Student: A methionine juts from a helix on this target, an N-acetyltransferase domain-containing protein from Planctomycetota. How does our nanobody meet it?

Target: MITNLKKQHAAQVANLHIKGISTGFISSLGVGFVTALYESIAEDKNSFGFVALEDDKVLGFAAFSSNLSKLYKFVIWKKGLKFGFIVARRMLSIQNIKKIGANLFYPKKMKQMNLPDAELLSIVVAPEGRGKGIAKQFTEAGLEECRKRQIEKVKVLVAADNEAANKLYQKCGFQLAAQIDSHGVKSNVFVVKVRNIGI

Starting nanobody: QVQLVESGGGLVRTGGSLRLSCAASGSTSDILLTKWYRQAPGLQREWIATIFTTGYIDYASSVEGRFTGSRENEETVYLYLNNLEPEDTAVYYCEVYLLGTRKSYWGQGTQVTVSS

The predicted pose of the binder on its target:
């Protein structure tokens, strides 16, 4: 059963995020940080998400934001001391400083390319939830929520070599807008015009 | 360095059509997208369309359905202006954005005048 991401799901979602995106900078900040991040996404009026539940177990999640810059502001304002402490301990590495800077600059880079603020941030499906169309259902539910919020366009970034994800987004109506290179990794930027994805 | 030349502007009656061109020259291999803007007298510059090298095109709601972009090659794009109205009178500019340097270059503009 797919339902809205709520604060009570944040701990399970954080565990799925870390297991599913295990090498990412966000995951490296620890489960406490990632839990607080997903609590913030559930609370921020400009963000929303979904979970797939089976007997109160989260089998997968998706997260969207209608305005990533406003999400950053909400996180800083609401959770700033907690995040600031965790991040400060990690700033002993020049690589972590560069990663923090790149994440803060990301919204400006996307605006310079005239890409939409609204974004599908992440989808993770646990192994036991795979093969059931959950990722497609999350994408479709998210685009319908965007329609209800009068969000005209949504973007998603996906590694160019992630064949399954690229095919999923194309099937969901996304169109390739740009190919970018970040730290030697080629990424596709897909955009969908929400009005064009059916009735 | 990239140099841009817009062309194709002129005087047209209400309901008429024009084709604008934006031609880039110089170091053009890193162009990711070309944008069209317009500026009417006394107003702020208005974004009209973005034409990516992938073929993806995005339009401002004010012109969608009437204006059509196309890309001939990496250096040259067109903007087809249809069903023109007097409020479309403006200087039309193009801007190219280079991905690697994140720099933009502008042309000097081409005047479009729509008479009633």
């Amino acid at each position: 059963m797919i339902t809205n991401l709520k604060k009570q799901h944040a701990a399970q979602v954080a565990n799925l995020h870390i297991k599913g995106i295990s090498t990412g900078f966000i995951s490296s900040l620890g489960v406490g940080f990632v839990t607080a991040l997903y609590e913030s996404i559930a609370e921020d009026k400009n963000s929303f998400g979904f979970v797939a539940l089976e007997d109160d177990k989260v089998l997968g999640f998706a997260a969207f934001s209608s305005n990533l810059s406003k999400l950053y502001k909400f996180v800083i304002w609401k959770k700033g001391l907690k995040f600031g402490f965790i991040v400060a301990r990690r700033m002993l590495s020049i690589q972590n400083i560069k990663k923090i800077g790149a994440n803060l600059f990301y919204p400006k880079k996307m605006k310079q390319m005239n890409l939409p603020d609204a974004e599908l941030l992440s989808i993770v499906v646990a192994p036991e939830g795979r093969g059931k169309g959950i990722a497609k259902q999350f994408t479709e539910a998210g685009l319908e929520e965007c329609r209800k919020r009068q969000i005209e366009k949504v973007k998603v970034l996906v590694a160019a070599d992630n064949e399954a994800a690229n095919k999923l987004y194309q099937k969901c109506g996304f169109q390739l807008a740009a190919q970018i290179d970040s730290h030697g990794v080629k990424s596709n930027v897909f955009v969908v015009k929400v009005r064009n994805i059916g009735i | 360095q990239v140099q841009l030349v817009e062309s194709g502007g002129g005087l047209v009656r209400t309901g008429g059509s024009l084709r604008l061109s934006c031609a880039a020259s110089g170091s053009t291999s890193d162009i990711l997208l070309t944008k069209w803007y317009r500026q009417a007298p006394g107003l702020q510059r208005e974004w009209i369309a973005t034409i990516f090298t992938t073929g993806y095109i995005d339009y401002a709601s004010s012109v969608e359905g009437r204006f059509t972009g196309s890309r001939e090659n990496e250096e040259t794009v067109y903007l087809y202006l249809n069903n023109l109205e007097p409020e479309d009178t403006a200087v039309y500019y193009c801007e190219v954005y280079l991905l690697g340097t994140r720099k933009s270059y502008w042309g000097q503009g081409t005047q479009v005048t729509v008479s009633s």

Tutor: Binder Leu32 and Leu33 rest against that residue, target Met113, while CDR2 lies across nearby strands. All structures and binding changes here are computed, not measured. Numbering is sequential along each chain; residues we discuss from 109 upward are the target's, and lower ones are the binder's.

Student: F52W/R102E: good idea or bad idea for binding?

Tutor: Bad idea; predicted binding drops. Trp52 covers target Leu115, Ala177 and Ala178, as Phe52 does, and Glu102 adds a salt bridge to Lys109. The contacts don't explain the loss, though the larger ring may fit less comfortably.

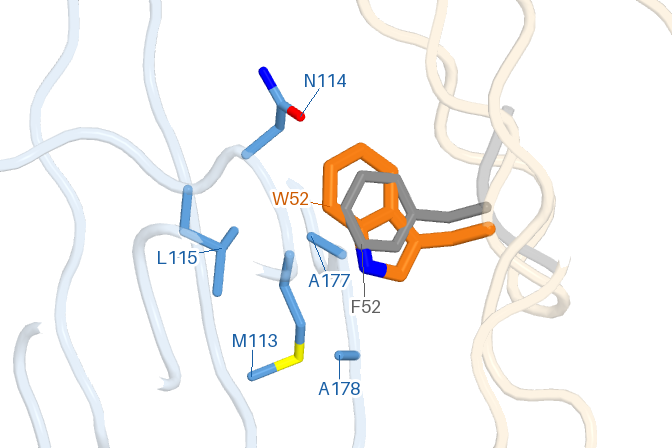
F52W near target Met113, Leu115, Ala177 and Ala178, with the old side chain gray, the new one orange and target residues blue. Here and below, any dashes link polar atoms that lie close in one sampled model; only those that persist from model to model count as bonds in the text.

Student: What is the expected outcome of T50Q/T54F/Y56I/D58Y?

Tutor: Probably much weaker binding, with no reliable pose. This mutant replaces Thr54, which hydrogen-bonds to the target backbone at Leu176 and Ala177; Tyr56, which lies over Gln175, Ala177 and Val191; and Asp58, which pairs with Lys153. The blame can't be divided yet.

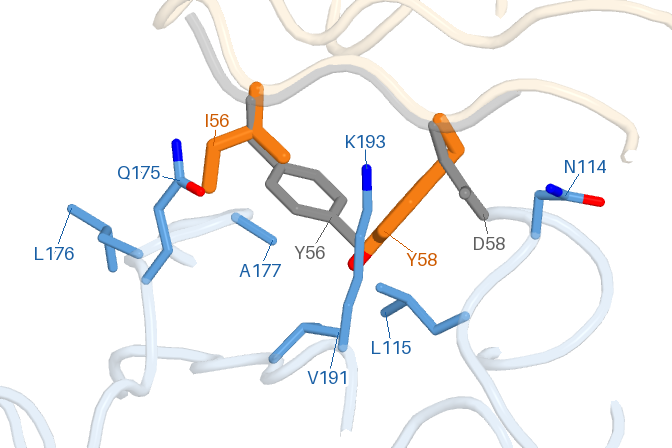
D58Y and Y56I, overlaid on the earlier pose, near target Asn114, Gln175, Ala177 and Val191.

Student: Does the L99N mutant bind less well than the working design?

Tutor: No, it is predicted to bind better. Leu99 leans on target Ile180, whereas Asn99 only grazes Gln179, Ile180 and Asp181. Elsewhere, Thr50 gains a hydrogen bond to Asn114. A small polar group may suit this strand edge better. L99N enters the working design.

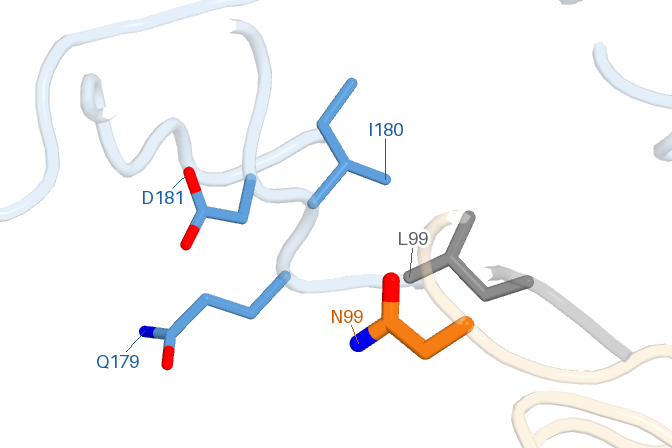
L99N beside target Gln179, Ile180 and Asp181.

Student: Were the binder to carry Y56I alone, how would it fare?

Tutor: Likely far worse; the model cannot place it confidently. Tyrosine's flat ring spans target Gln175, Ala177 and Val191, and a short, branched side chain presumably cannot. This mutation could by itself account for the earlier CDR2 collapse.

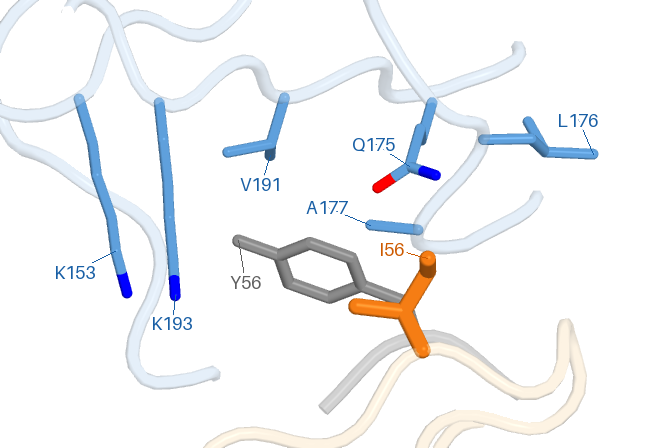
Y56I near target Gln175, Ala177 and Val191.

Student: Is L32V/L33Y/T53K/I57L a good idea?

Tutor: No, predicted affinity falls sharply. Val32 nearly loses the contact Leu32 makes with target Met113, while Tyr33 keeps its own. Positions 53 and 57 hardly engage the target before or after. Thinner cover on the methionine is a plausible cause, but it isn't isolated.

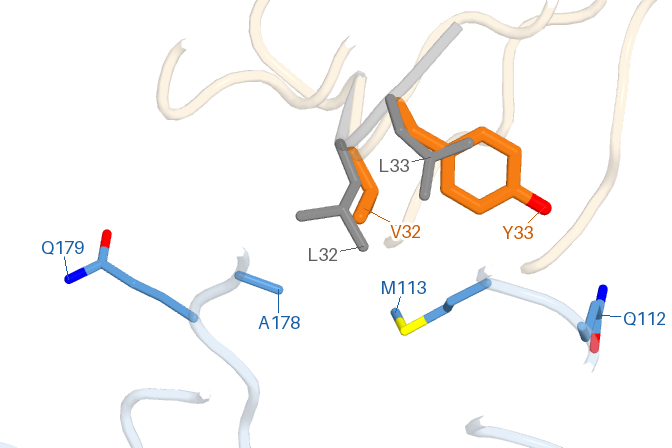
L32V and L33Y near target Gln112 and Met113.

Student: What should we expect from Y56V/D58S?

Tutor: Probably diminished binding. Val56 keeps target Ala177 but misses Gln175 and Val191. Ser58 trades the Lys153 salt bridge for a hydrogen bond to Asn114's backbone. That might cushion the loss of the ring, since this mutant suffers less than Y56I.

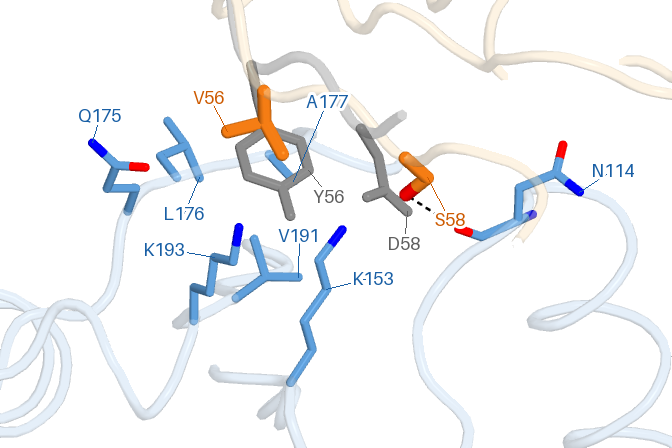
Y56V and D58S near target Asn114, Lys153, Gln175, Ala177 and Val191.

Student: Does K35R weaken binding?

Tutor: No, it is predicted to bind about as well. Like lysine, arginine is a long, positive donor, and it hydrogen-bonds to target Asn114 and the backbone of Gln112. Trp47 loses its packing against Asn114. The working design keeps Lys35.

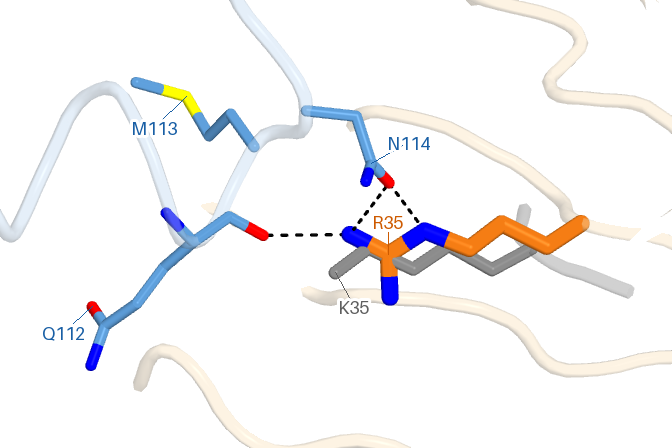
K35R beside target Gln112, Met113 and Asn114.

Student: How would a binder with D58N/G100R fare?

Tutor: Likely better. Asn58 gives up the salt bridge but still hydrogen-bonds to target Lys153, and it reaches Asn114's backbone too; unlike aspartate, an amide can donate as well as accept. Arg100 forms a salt bridge with Asp181 where glycine had no steady contact, and Asn99 now bonds to Asp181's backbone. Either mutation could be responsible, and both are kept.

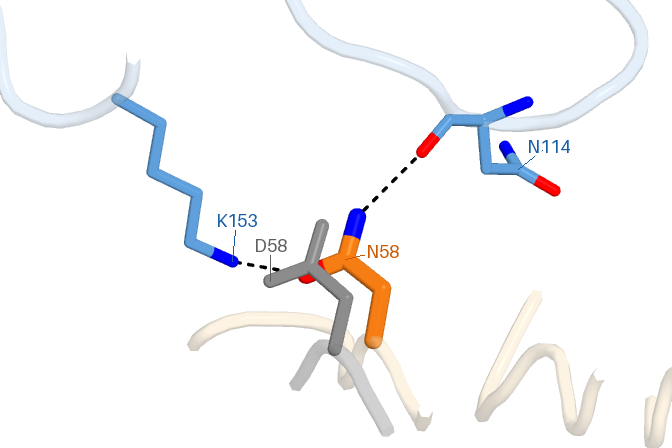
D58N beside target Asn114 and Lys153.

Student: F52H/R100F: good idea or bad?

Tutor: Bad; modelled binding drops steeply. His52 gains a hydrogen bond to target Met113's backbone but lets go of Ala177 and Ala178. Phe100 still touches Asp181 but cannot pair with its charge. I suspect the alanines favor a nonpolar ring, though the two effects aren't separated.

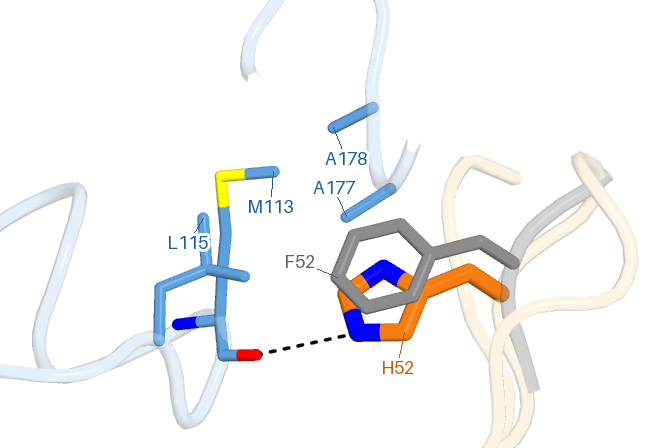
F52H among target Met113, Leu115, Ala177 and Ala178.

Student: What is the expected outcome of L32F/T50G/Y97H/R102G?

Tutor: Probably improved binding. Phe32 sets a broader surface against target Met113, and His97 contacts Gln112 where Tyr97 touches Met113. Gly50 gives up threonine's contacts with Asn114, while Gly102 removes a positive charge near Lys109. Asn99 now hydrogen-bonds to that lysine, and Asn58 leaves Lys153 and adds Met113's backbone. Relieved repulsion may help, but the credit belongs to the group, which joins the working design.

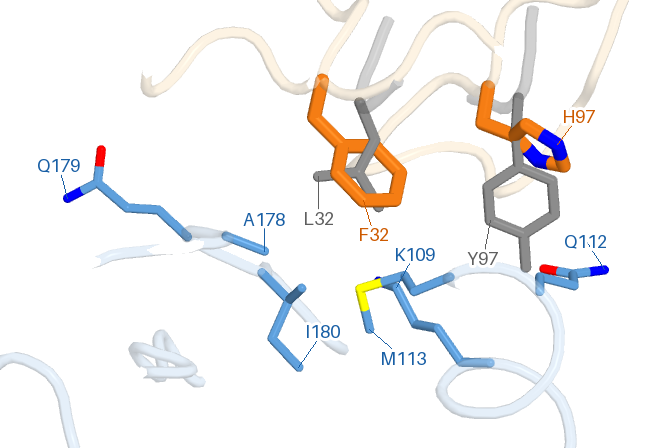
L32F and Y97H near target Lys109, Gln112 and Met113.

Student: Does N99D/R100N bind less well?

Tutor: No, about equally in the prediction. Asp99 replaces asparagine's hydrogen bonds with a salt bridge to target Lys109, and Asn100 loses Asp181. Glu64 also picks up Lys193. The new charge pairs may offset the losses. The working design stays unchanged.

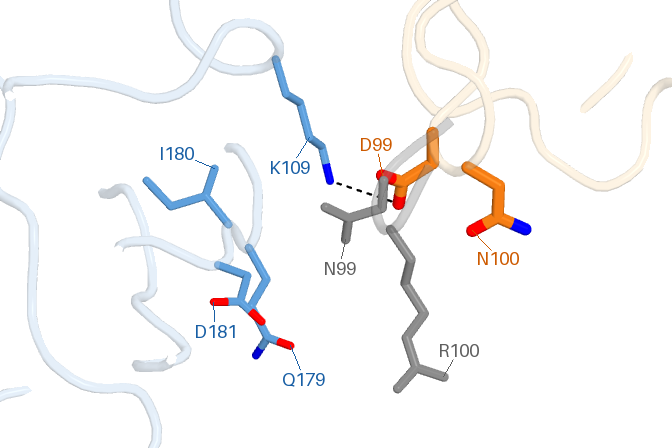
N99D and R100N near target Lys109, Gln179, Ile180 and Asp181.

Student: And if the binder carried T54N/N99Q?

Tutor: Likely far worse. Asn54 preserves the backbone hydrogen bonds but loses threonine's snug fit against target Leu176, Ala177 and Ala178. Gln99, one carbon longer than asparagine, merely brushes Lys109 and drops the bonds to Gln179 and Asp181. New Glu64 salt bridges don't rescue it. Shape seems to matter alongside polarity.

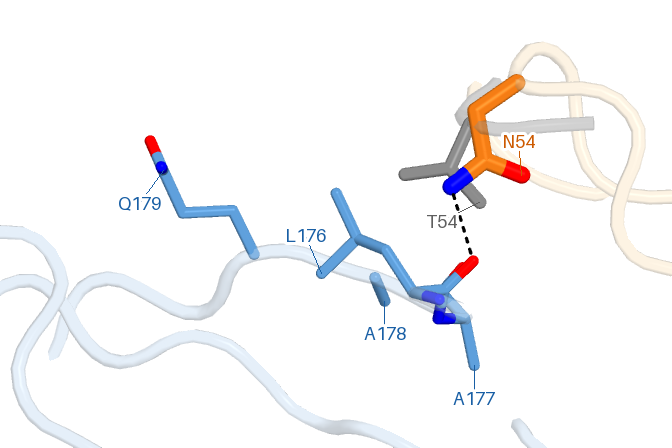
T54N beside target Leu176, Ala177, Ala178 and Gln179.

Student: Is F32L/L33D/F52I/Y56N a good idea?

Tutor: No, predicted binding plunges and no dependable pose emerges. The mutant strips away aromatic rings covering target Met113 and the strand surface, and puts a charge where Leu33 meets the methionine. Together these probably dismantle the hydrophobic contact.

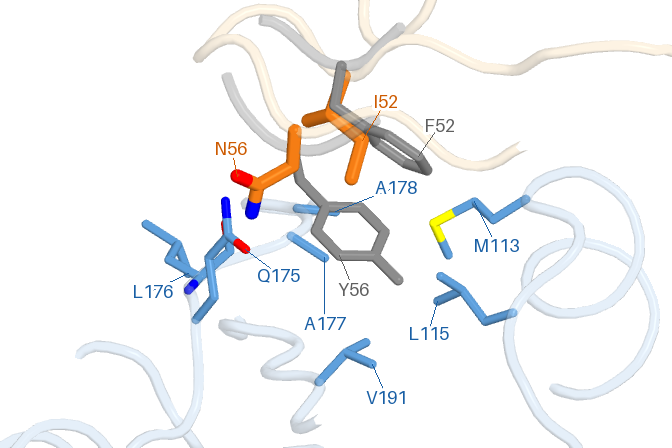
F52I and Y56N, overlaid on the earlier pose, near target Met113, Ala177, Ala178 and Val191.

Student: What do you expect of T54H/N58H/H97G/N99Q?

Tutor: Probably greatly diminished binding, without a settled pose. Thr54, Asn58 and Asn99 all bond to target backbone, and their bulkier replacements may miss that geometry. Gly97 also lacks a side chain to lay against Gln112.

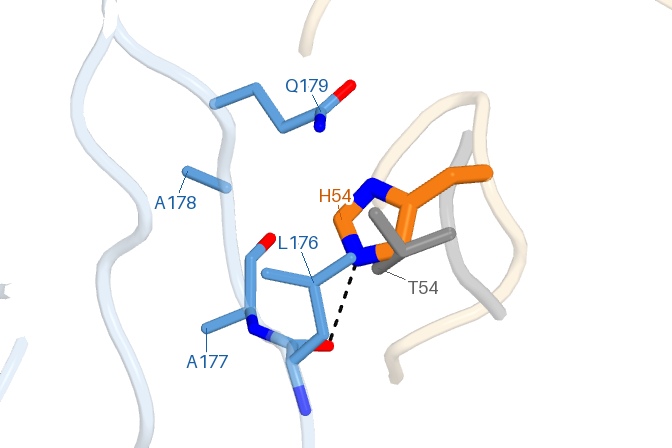
T54H beside target Leu176, Ala177, Ala178 and Gln179.

Student: Does F32L/L33P/H97Y/N99S bind less well?

Tutor: Yes, far less well in the model, which leaves its placement uncertain. Leu32 and Tyr97 appear in earlier working designs, so suspicion falls more on the others. Proline could distort CDR1 beside target Met113, and serine may be too short to link Lys109 with the strand.

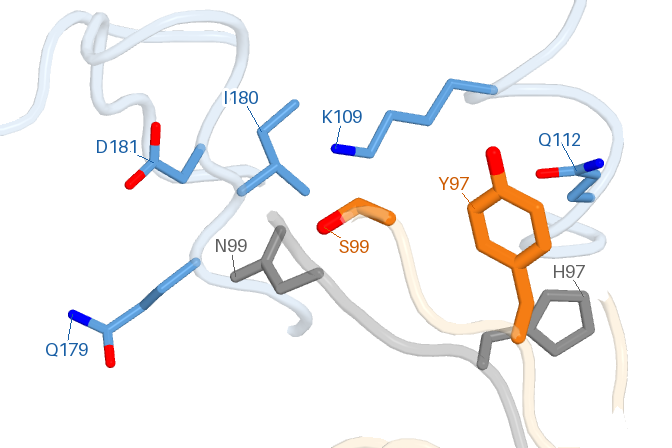
N99S and H97Y, overlaid on the earlier pose, near target Lys109, Gln112, Gln179 and Asp181.

Student: How would L33R/G55V/Y56H/R100F fare?

Tutor: Likely far worse, with no trustworthy pose. It puts a charge at Leu33's spot by target Met113, shrinks the Tyr56 ring and removes the Asp181 salt bridge. Valine might also strain CDR2 where Gly55 skims Gln175. No single cause can be picked out.

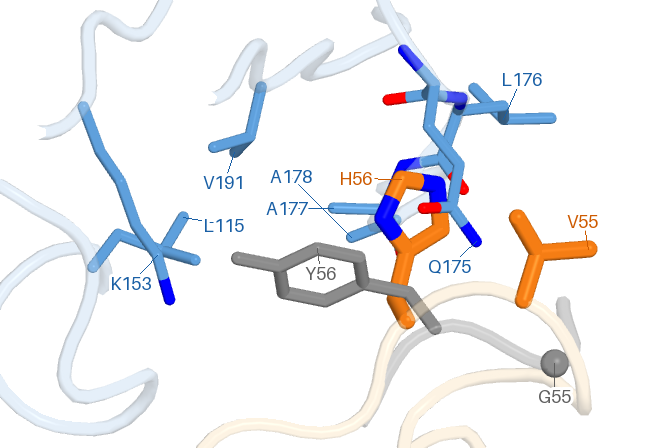
Y56H and G55V, overlaid on the earlier pose, near target Gln175, Ala177 and Val191.

Student: Which design comes out best overall?

Tutor: The one carrying L32F/T50G/D58N/Y97H/L99N/G100R/R102G. It has a confidently modelled interface and is predicted to bind far better than the start.

Its sequence: QVQLVESGGGLVRTGGSLRLSCAASGSTSDIFLTKWYRQAPGLQREWIAGIFTTGYINYASSVEGRFTGSRENEETVYLYLNNLEPEDTAVYYCEVHLNRTGKSYWGQGTQVTVSS

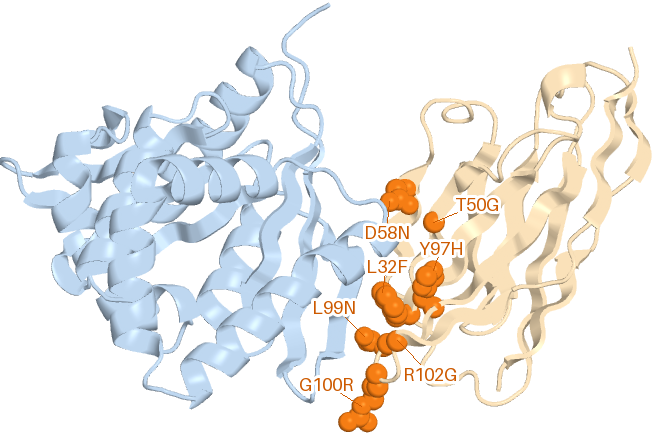
The final complex, with the target pale blue, the binder pale orange and side chains that differ from the start as orange spheres.

Student: So what does this target want from a binder?

Tutor: The predictions favor hydrophobic cover for target Met113 from binder Phe32, Leu33 and Phe52, with Phe52 also reaching Ala177 and Ala178. Tyr56 should lie across Gln175, Ala177 and Val191; its value is the most directly supported.

Around these, they favor compact polar groups that meet target backbone: Thr54 at Leu176 and Ala177, Asn58 at Met113 and Asn114, and Asn99 at Gln179 and Asp181. Position 35 takes lysine or arginine to reach Gln112 and Asn114. Arg100 complements Asp181, though it can go when Asp99 pairs with Lys109.

They disfavor branched aliphatics at 56 and, on evidence from combined mutations only, replacing Phe52 or Thr54, charge or proline at 33, glutamine at 99 and perhaps positive charge near Lys109. An added salt bridge is no guarantee of better predicted binding.